User: The target is bacterial Cu-Zn superoxide dismutase: MKYALLAAFGLVLLGATAFADSKAEADIINGQGEKIGTATFMEEGKGVKIAISVSKLSPGQHGLHIHAVGKCEGPNFTSAGGHLNPEGKKHGLESPEGPHAGDLPNLSVGPDGNAKTEITTDRVTLGEGKNSLFQPDGTALVIHVAEDDQKADPIGNAGPRAACGVIKKK

The starting binder is a nanobody, numbered sequentially along its chain: EVQLLESGGGEVQPGGSLRLSCAASGFTFSDSDQHWYRQAPGKQREWVSTIFPKGRTIYAESVKGRFTISRDNAKNTLYLQMSSLRAEDTAVYYCARVIDPELGKDVWGQGTLVTVKP

Modelled complex:
Amino acid sequence: MKYALLAAFGLVLLGATAFADSKAEADIINGQGEKIGTATFMEEGKGVKIAISVSKLSPGQHGLHIHAVGKCEGPNFTSAGGHLNPEGKKHGLESPEGPHAGDLPNLSVGPDGNAKTEITTDRVTLGEGKNSLFQPDGTALVIHVAEDDQKADPIGNAGPRAACGVIKKK
Amino acid sequence: EVQLLESGGGEVQPGGSLRLSCAASGFTFSDSDQHWYRQAPGKQREWVSTIFPKGRTIYAESVKGRFTISRDNAKNTLYLQMSSLRAEDTAVYYCARVIDPELGKDVWGQGTLVTVKP
């Protein structure tokens, strides 16, 4: 029975695993280690849809990036390393020499300190490859204290890191 | 070598004011983001405020409206004007050059203690 199921579904599922949705999620913490929200990562076409729900942030625009190390050690989150940038590009969605694979649009935080939004990007993947969110050192989603100007290397003048979430395969 | 030295801490009554200073050397101060952080007893260091080279300022929600960050590029000096002080503002205050790890390492001052009496 087990071998017959493995033979029938193993071969078909290996062929059908191209349909399996990969998912990831991040518990987002502030510099004091308090959980302030979550992000989920789902396949969408050739890219990734990122659904973000966070609270307790200053109102306004915040730089938002995927970083190249899956470690979120407060208060500064320097443990998360730099932006995910396996192709060695410059920073910024508006830079002719960019963007980093990990560059994303700013996160808009409302007057109540909350943000709930969806962002799509085709520069990273939940699959395999150099732009994978599942690097050997992991990856993290990082929210900065200030707006990313989308131009200035290496971080768009986004300032210190306000929050961080390790991106974990689901 | 980058050096940062805080001063101006002390004891103050609730509702009082203090002005902190940070003398900077060893880098082009006018081109640098500058930050204040604080560490309350038994807690991790937390971000307080940032001033950018072009003069944009941002604040943690807990201090907005009470604290004002400023800079004097001619004196290579960062300031934090604190008013309407509360017991929860009691902390060691640090000025910092906090930069992305790709650019180098963070530099911190030794800190100056602010005590708001109960």
């Amino acid at each position: 029975m087990k071998y017959a199921l493995l033979a029938a579904f193993g071969l078909v599922l290996l062929g059908a695993t191209a349909f399996a949705d990969s998912k990831a999620e991040a518990d987002i913490i502030n510099g004091q280690g308090e959980k302030i929200g979550t992000a989920t990562f789902m396949e969408e076409g050739k890219g990734v849809k990122i659904a973000i729900s966070v609270s307790k942030l200053s109102p306004g625009q915040h730089g938002l990036h995927i970083h190249a190390v899956g470690k979120c050690e407060g208060p500064n989150f320097t443990s998360a390393g730099g932006h995910l940038n396996p192709e060695g590009k410059k920073h910024g969605l508006e830079s002719p020499e960019g963007p980093h694979a990990g560059d994303l649009p700013n996160l808009s935080v409302g007057p109540d300190g909350n943000a709930k939004t969806e962002i799509t990007t085709d520069r990273v993947t939940l699959g395999e490859g150099k732009n994978s969110l599942f690097q050997p050192d992991g990856t993290a989603l990082v929210i900065h204290v200030a707006e990313d100007d989308q131009k200035a290397d290496p971080i768009g003048n986004a300032g210190p890191r306000a929050a961080c979430g390790v991106i974990k395969k689901k | 070598e980058v050096q940062l030295l805080e001063s101006g801490g002390g004891e103050v009554q609730p509702g009082g004011s203090l002005r902190l200073s940070c003398a900077a050397s060893g880098f082009t101060f006018s081109d640098s983001d500058q930050h204040w952080y604080r560490q309350a007893p038994g807690k991790q260091r937390e971000w307080v405020s940032t001033i950018f080279p072009k003069g944009r300022t941002i604040y943690a929600e807990s201090v907005k409206g009470r604290f004002t960050i400023s800079r004097d590029n001619a004196k290579n000096t960062l300031y934090l004007q604190m008013s309407s002080l509360r017991a929860e503002d009691t902390a060691v205050y640090y000025c910092a050059r906090v930069i992305d790890p790709e650019l180098g390492k963070d530099v911190w001052g030794q800190g100056t203690l602010v005590t708001v009496k109960p």

Advisor: All structures and outcomes here are computed predictions, not measurements, and real binding may differ.

User: For the first trial, is the H35Y version a better binder than the starting design?

Advisor: No, it is predicted to be far poorer. The binder's H35, in CDR1, rests against target P160, and with tyrosine there the complex has no reliable modelled arrangement. The larger ring probably does not fit. The starting design remains the current lead.

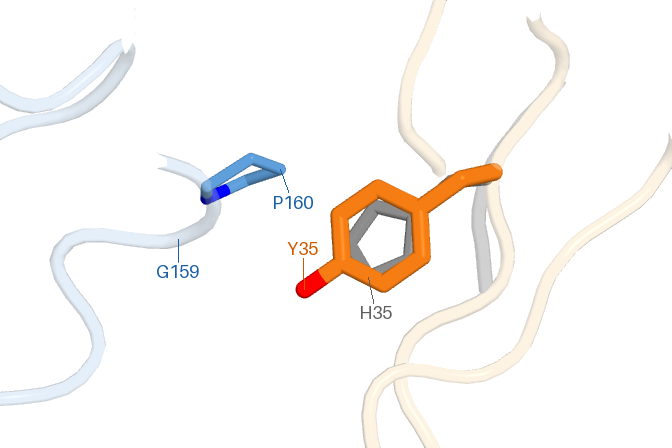
H35Y is shown with the old side chain in gray, the new one in orange, and target G159 and P160 in blue. Throughout, dashed lines are the polar contacts of just the one model drawn; a bond that most other predictions lack is treated as absent in the text.

User: Relative to the current lead, would T57K be expected to raise or lower binding?

Advisor: Neither; predicted binding is about the same. Neither threonine nor lysine keeps a contact with the target from this CDR2 position, which may explain the tolerance. T57 stays.

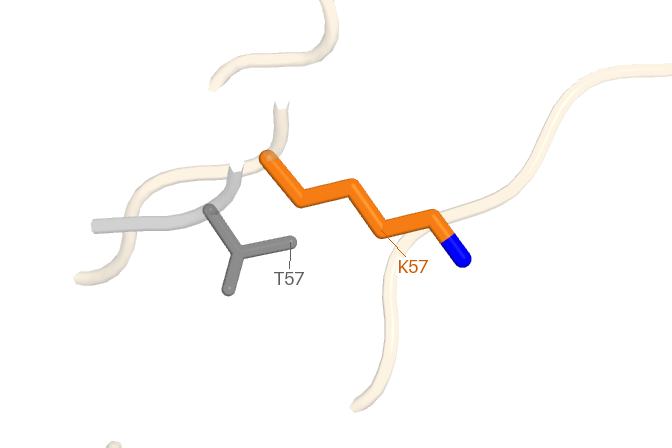
T57K is shown with no target residue near enough to draw.

User: Does R56L tighten or loosen the modelled complex?

Advisor: It loosens the modelled complex. In CDR2, R56 hydrogen-bonds to the backbone of target N157, while leucine makes no lasting contact. Binder I58 loses target V145, and the contacts of binder F52 and P101 shift. The cost may come from putting a greasy group in place of a charged one, and need not reflect the missing bond.

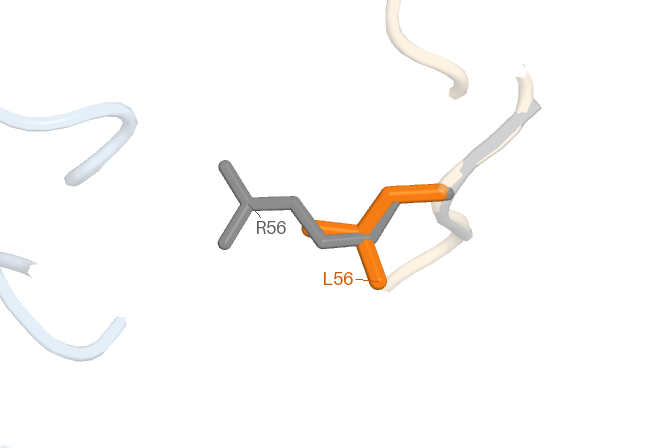
R56L is shown with the old binder laid onto the new pose and no target residue close enough to draw.

User: Does Y59N make a better binder than the current lead?

Advisor: No, they are predicted to be on par. The backbone hydrogen bond between this CDR2 residue and target S58 disappears, while binder Y37 gains a hydrogen bond to target N76. One may offset the other, and Y59 stays.

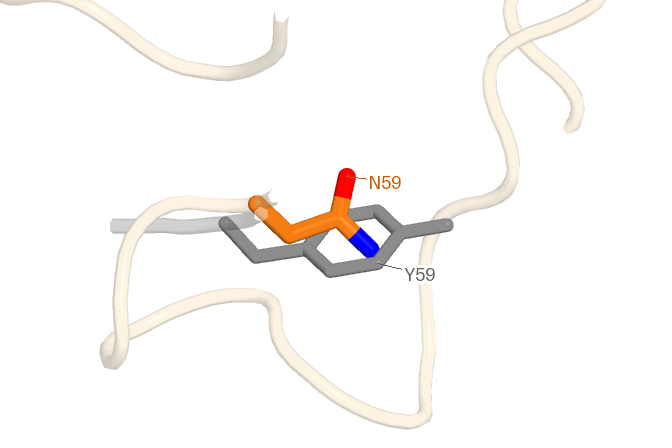
Y59N appears without target residues, none being close enough.

User: Would D33K raise or lower binding?

Advisor: Lower it sharply, according to the prediction. D33, in CDR1, has no persistent contact with the target, yet the lysine version cannot be placed with confidence. The contacts do not explain this, though the reversed charge or added length could matter.

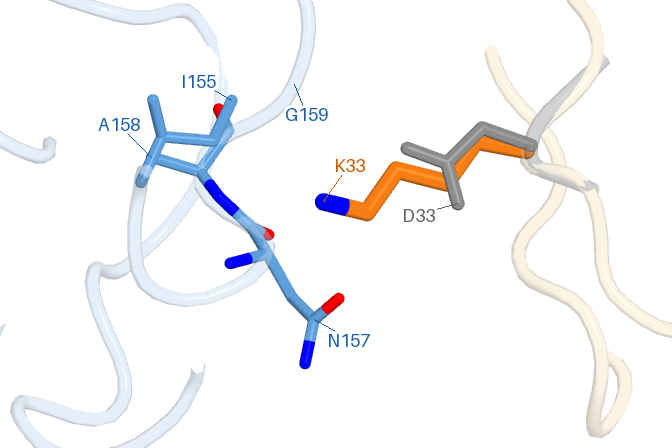
D33K is laid onto the earlier design's pose beside target I155, N157, A158 and G159.

User: Is the complex tighter or looser with F52N?

Advisor: Much looser, as modelled. The ring of F52, in CDR2, lies against target A146 and G159, and asparagine leaves no dependable binding arrangement. Such small target residues expose a shallow surface that a broad, nonpolar ring probably covers better than a short amide.

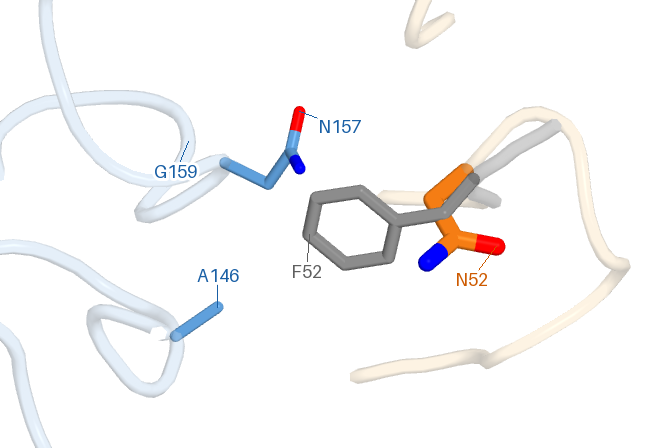
F52N is shown with target A146, N157 and G159.

User: Is the V98L version a better binder?

Advisor: No, the two are on par in the prediction. In CDR3, V98 only grazes target N76, whereas the longer leucine reaches target P160. However, binder P101 loses target R161 and binder W108 loses target N76, so the changes may cancel. V98 stays.

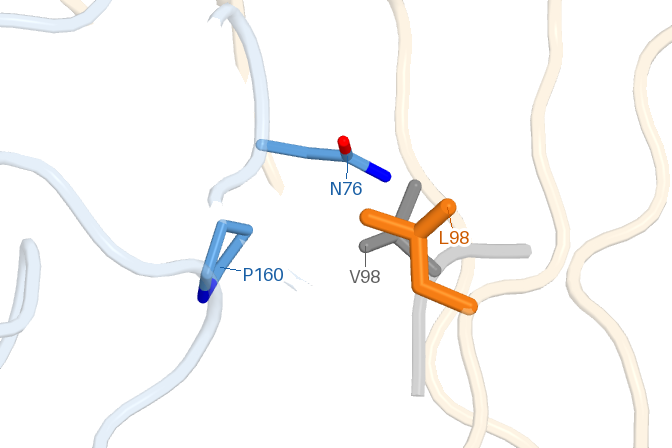
V98L is shown with target N76 and P160.

User: Should binding rise or fall with D33N?

Advisor: It is expected to fall a long way. Although the binder's D33 has no steady partner, the variant finds no convincing position on the target. Asparagine is nearly the size of aspartate but neutral, which suggests that the negative charge matters.

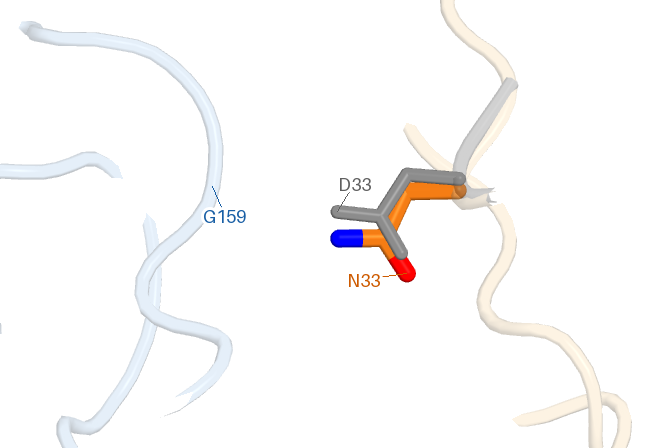
D33N is laid onto the earlier design's pose near target G159.

User: Does E102K tighten or loosen the complex?

Advisor: Neither; the modelled complex is about as tight. In CDR3, E102 touches target G82, while lysine lies against target P154 and makes a backbone hydrogen bond to target R161. Binder L103 also gains a backbone bond to that arginine and a contact with target G81, as binder P101 trades both those partners for target I155. The loop seems to resettle without net benefit, and E102 stays.

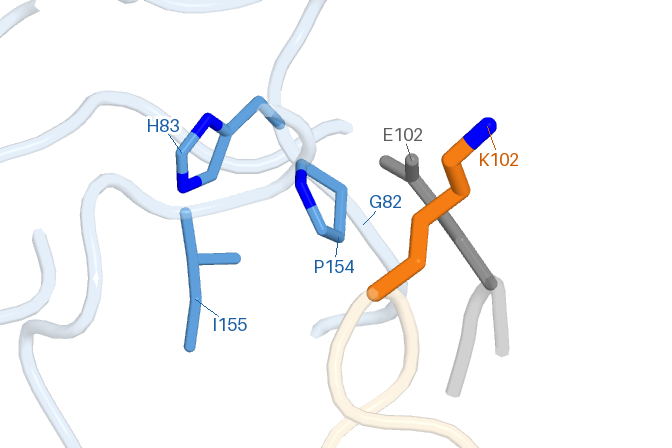
E102K is shown with target G82, H83, P154 and I155.

User: Does F52T give a better binder than the current lead?

Advisor: No, its predicted binding is far poorer. Without the ring over target A146 and G159, the nanobody again has no trustworthy placement. Threonine and asparagine are both smaller and more polar than phenylalanine, pointing to a need for a large hydrophobic face.

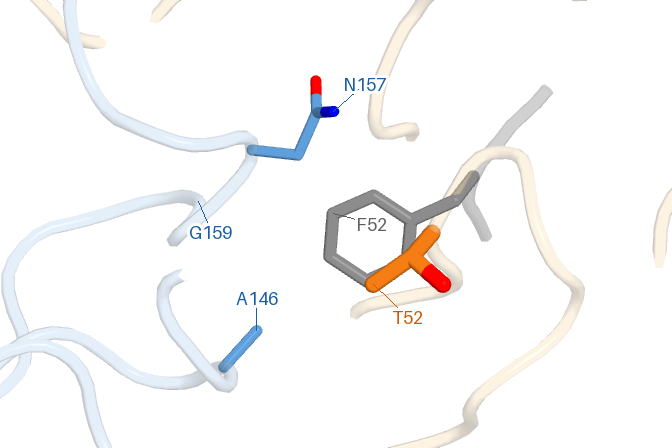
F52T is shown with target A146, N157 and G159.

User: Would P101S raise or lower binding?

Advisor: Lower it greatly, by the prediction. P101, in CDR3, nestles against target T78, G81 and R161, and the serine version yields no well-defined complex. Proline offers a nonpolar ring and restricts the backbone, so serine may sacrifice both packing and loop shape.

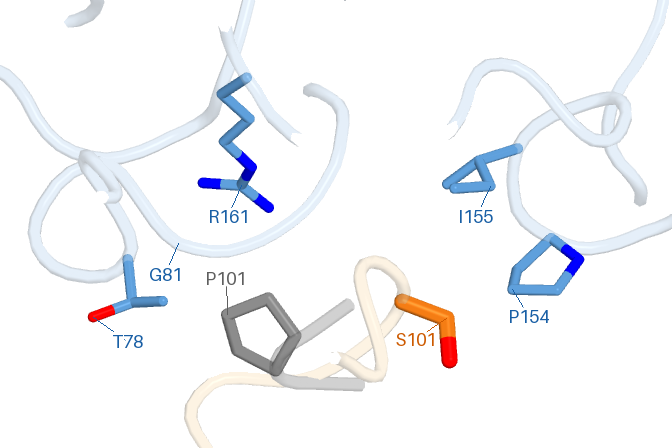
P101S is laid onto the earlier design's pose among target T78, G81, P154, I155 and R161.

User: Does the complex tighten or loosen with D33R?

Advisor: The modelled complex loosens severely. The binder's D33 has no regular contact to lose, but arginine leaves the whole placement uncertain. As with lysine and asparagine, removal of the negative charge is the likely common cause.

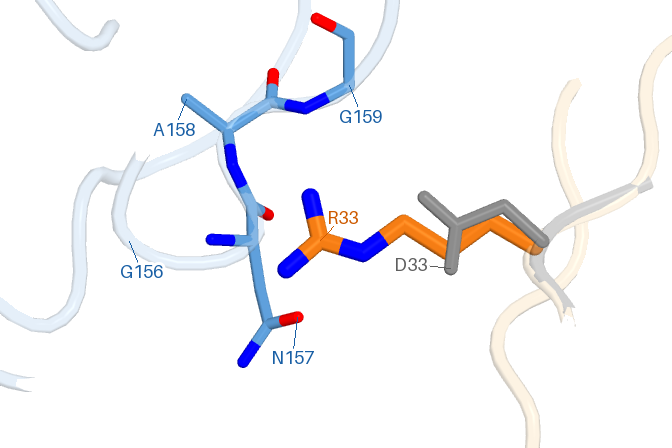
D33R is laid onto the earlier design's pose beside target G156, N157, A158 and G159.

User: Is the D100G version a better binder?

Advisor: No, it is predicted to be poorer. D100, in CDR3, only brushes target G82, I155 and R161, and glycine holds no contact. The replacement may remove an attraction to the target's positive R161, or make the loop too flexible.

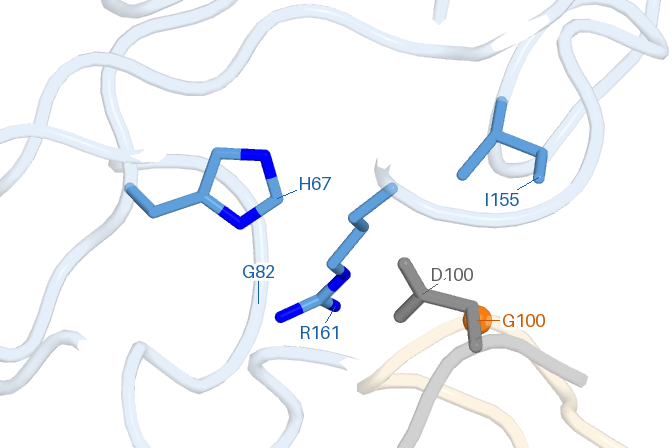
D100G is shown with target H67, G82, I155 and R161.

User: Would R56K be expected to raise or lower binding?

Advisor: Raise it, the prediction says. Lysine gives up the arginine's hydrogen bond to the backbone of target N157 without finding a steady partner, and binder F52 loses target A146. The contacts therefore do not explain the gain. Since leucine also loses that bond and fares worse, positive charge may matter more here than the bond. R56K is carried forward in the current lead.

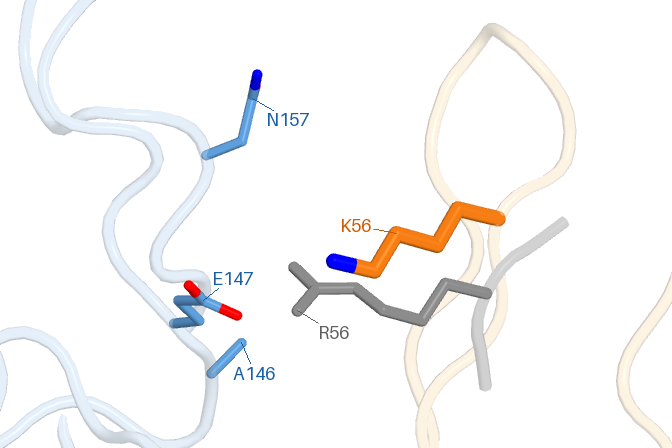
R56K is shown with target A146, E147 and N157.

User: Does adding D106L tighten or loosen the complex?

Advisor: It tightens the modelled complex. In the R56K design, D106 in CDR3 only skims target N76, whereas leucine settles against it. Binder Q44, F52 and P101 gain contacts with target P75, A146 and P154, respectively. Meanwhile, binder P101 leaves target T78 and G81, and binder D100 loses a salt bridge to target R161. A nonpolar side chain may suit this spot better, though the wider shifts could contribute. The current lead becomes R56K+D106L.

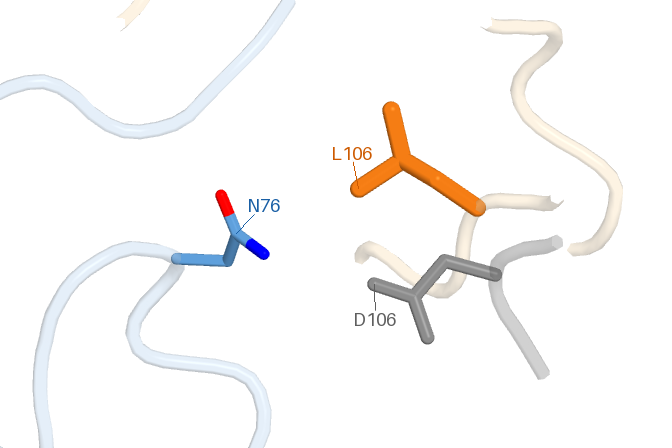
D106L is shown with target N76.

User: Is the L106F version a better binder than that?

Advisor: No, their predicted binding is on par. Phenylalanine keeps the contact with target N76 and also reaches target P160. Either hydrophobic side chain seems to serve, with no evident reward for extra bulk, so L106 stays.

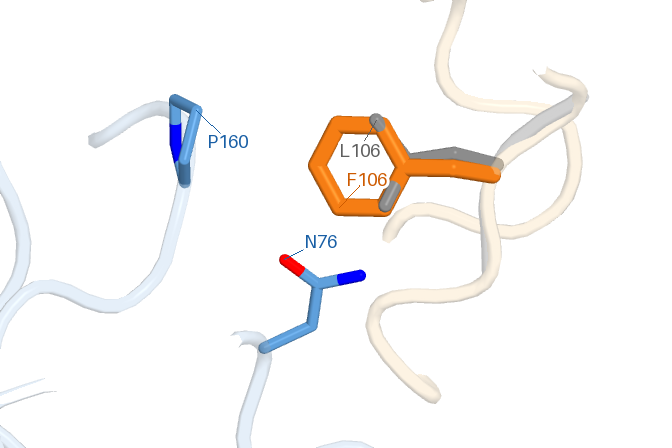
L106F is shown with target N76 and P160.

User: Relative to the current lead, would D33E raise or lower binding?

Advisor: It is expected to raise it. Where aspartate makes no steady contact, the longer glutamate lightly touches target G159 and P160. Binder Q44 gains packing against target Q32, while binder Y37, I58 and L106 lose target P160, V145 and N76, respectively. Of the replacements tried here, only glutamate keeps the negative charge, and its extra reach may position that charge better. The current lead becomes D33E+R56K+D106L.

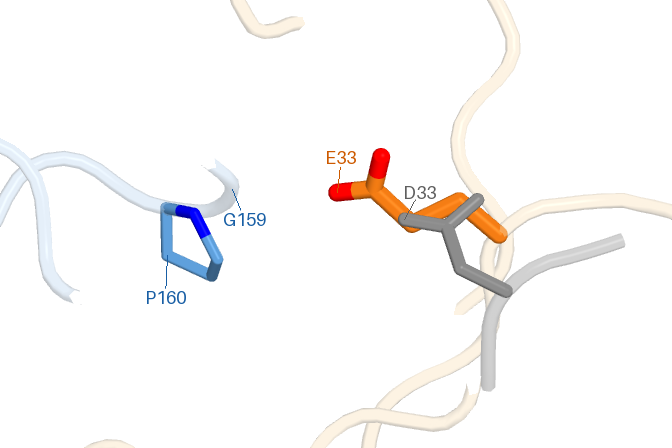
D33E is shown with target G159 and P160.

User: Is the complex tighter or looser with G104D?

Advisor: Neither; its computed strength is about the same. G104, in CDR3, makes glancing contact with target T78 and R161. Aspartate sits against that threonine and hydrogen-bonds to it through backbone and side chain, but binder L103 loses its contact with target G81 and its backbone bond to target R161. The exchange appears even, and G104 stays.

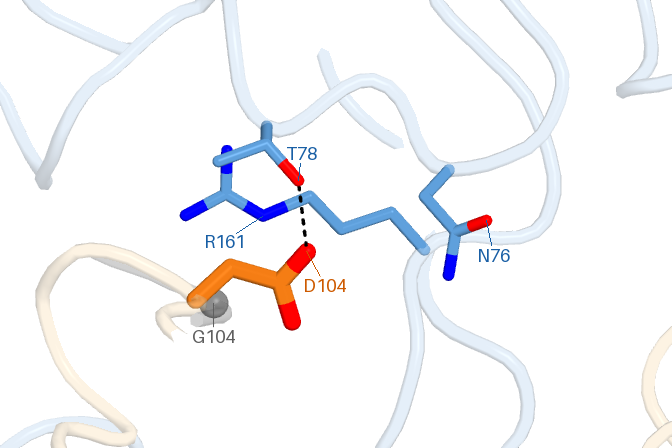
G104D is shown with target N76, T78 and R161.

User: Which design is best overall?

Advisor: D33E+R56K+D106L, which has a confidently modelled interface and is predicted to bind far better than the starting design. Its sequence is: EVQLLESGGGEVQPGGSLRLSCAASGFTFSDSEQHWYRQAPGKQREWVSTIFPKGKTIYAESVKGRFTISRDNAKNTLYLQMSSLRAEDTAVYYCARVIDPELGKLVWGQGTLVTVKP

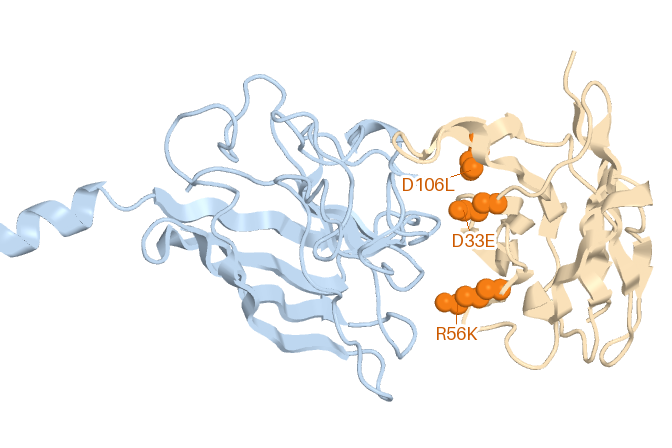
The whole final complex shows the target in pale blue and the binder in pale orange, with the D33E, R56K and D106L side chains as orange spheres.

User: What does this target want from a binder?

Advisor: The predictions favor close packing against its loops, supported by backbone hydrogen bonds. Binder H35 and W47 meet target P160, with W47 also on target V145. Binder F52 covers target N157 and G159, and binder P101 lies against target P154 and I155. Binder E102 and L103 make backbone bonds to target R161. From the framework, Q44 engages target Q32 and P75, and W108 touches target N76.

On the binder, the predictions favor histidine at 35, an aromatic ring at 52, proline at 101 and a hydrophobic residue at 106. They also favor an acid at 33, preferably glutamate, lysine at 56 and aspartate over glycine at 100, even though these make little direct contact in the final design.

They argue most strongly against losing the negative charge at 33, tyrosine at 35, small polar residues at 52 and serine at 101, and less strongly against leucine at 56. New contacts alone, as with V98L, L106F or G104D, do not ensure better predicted binding.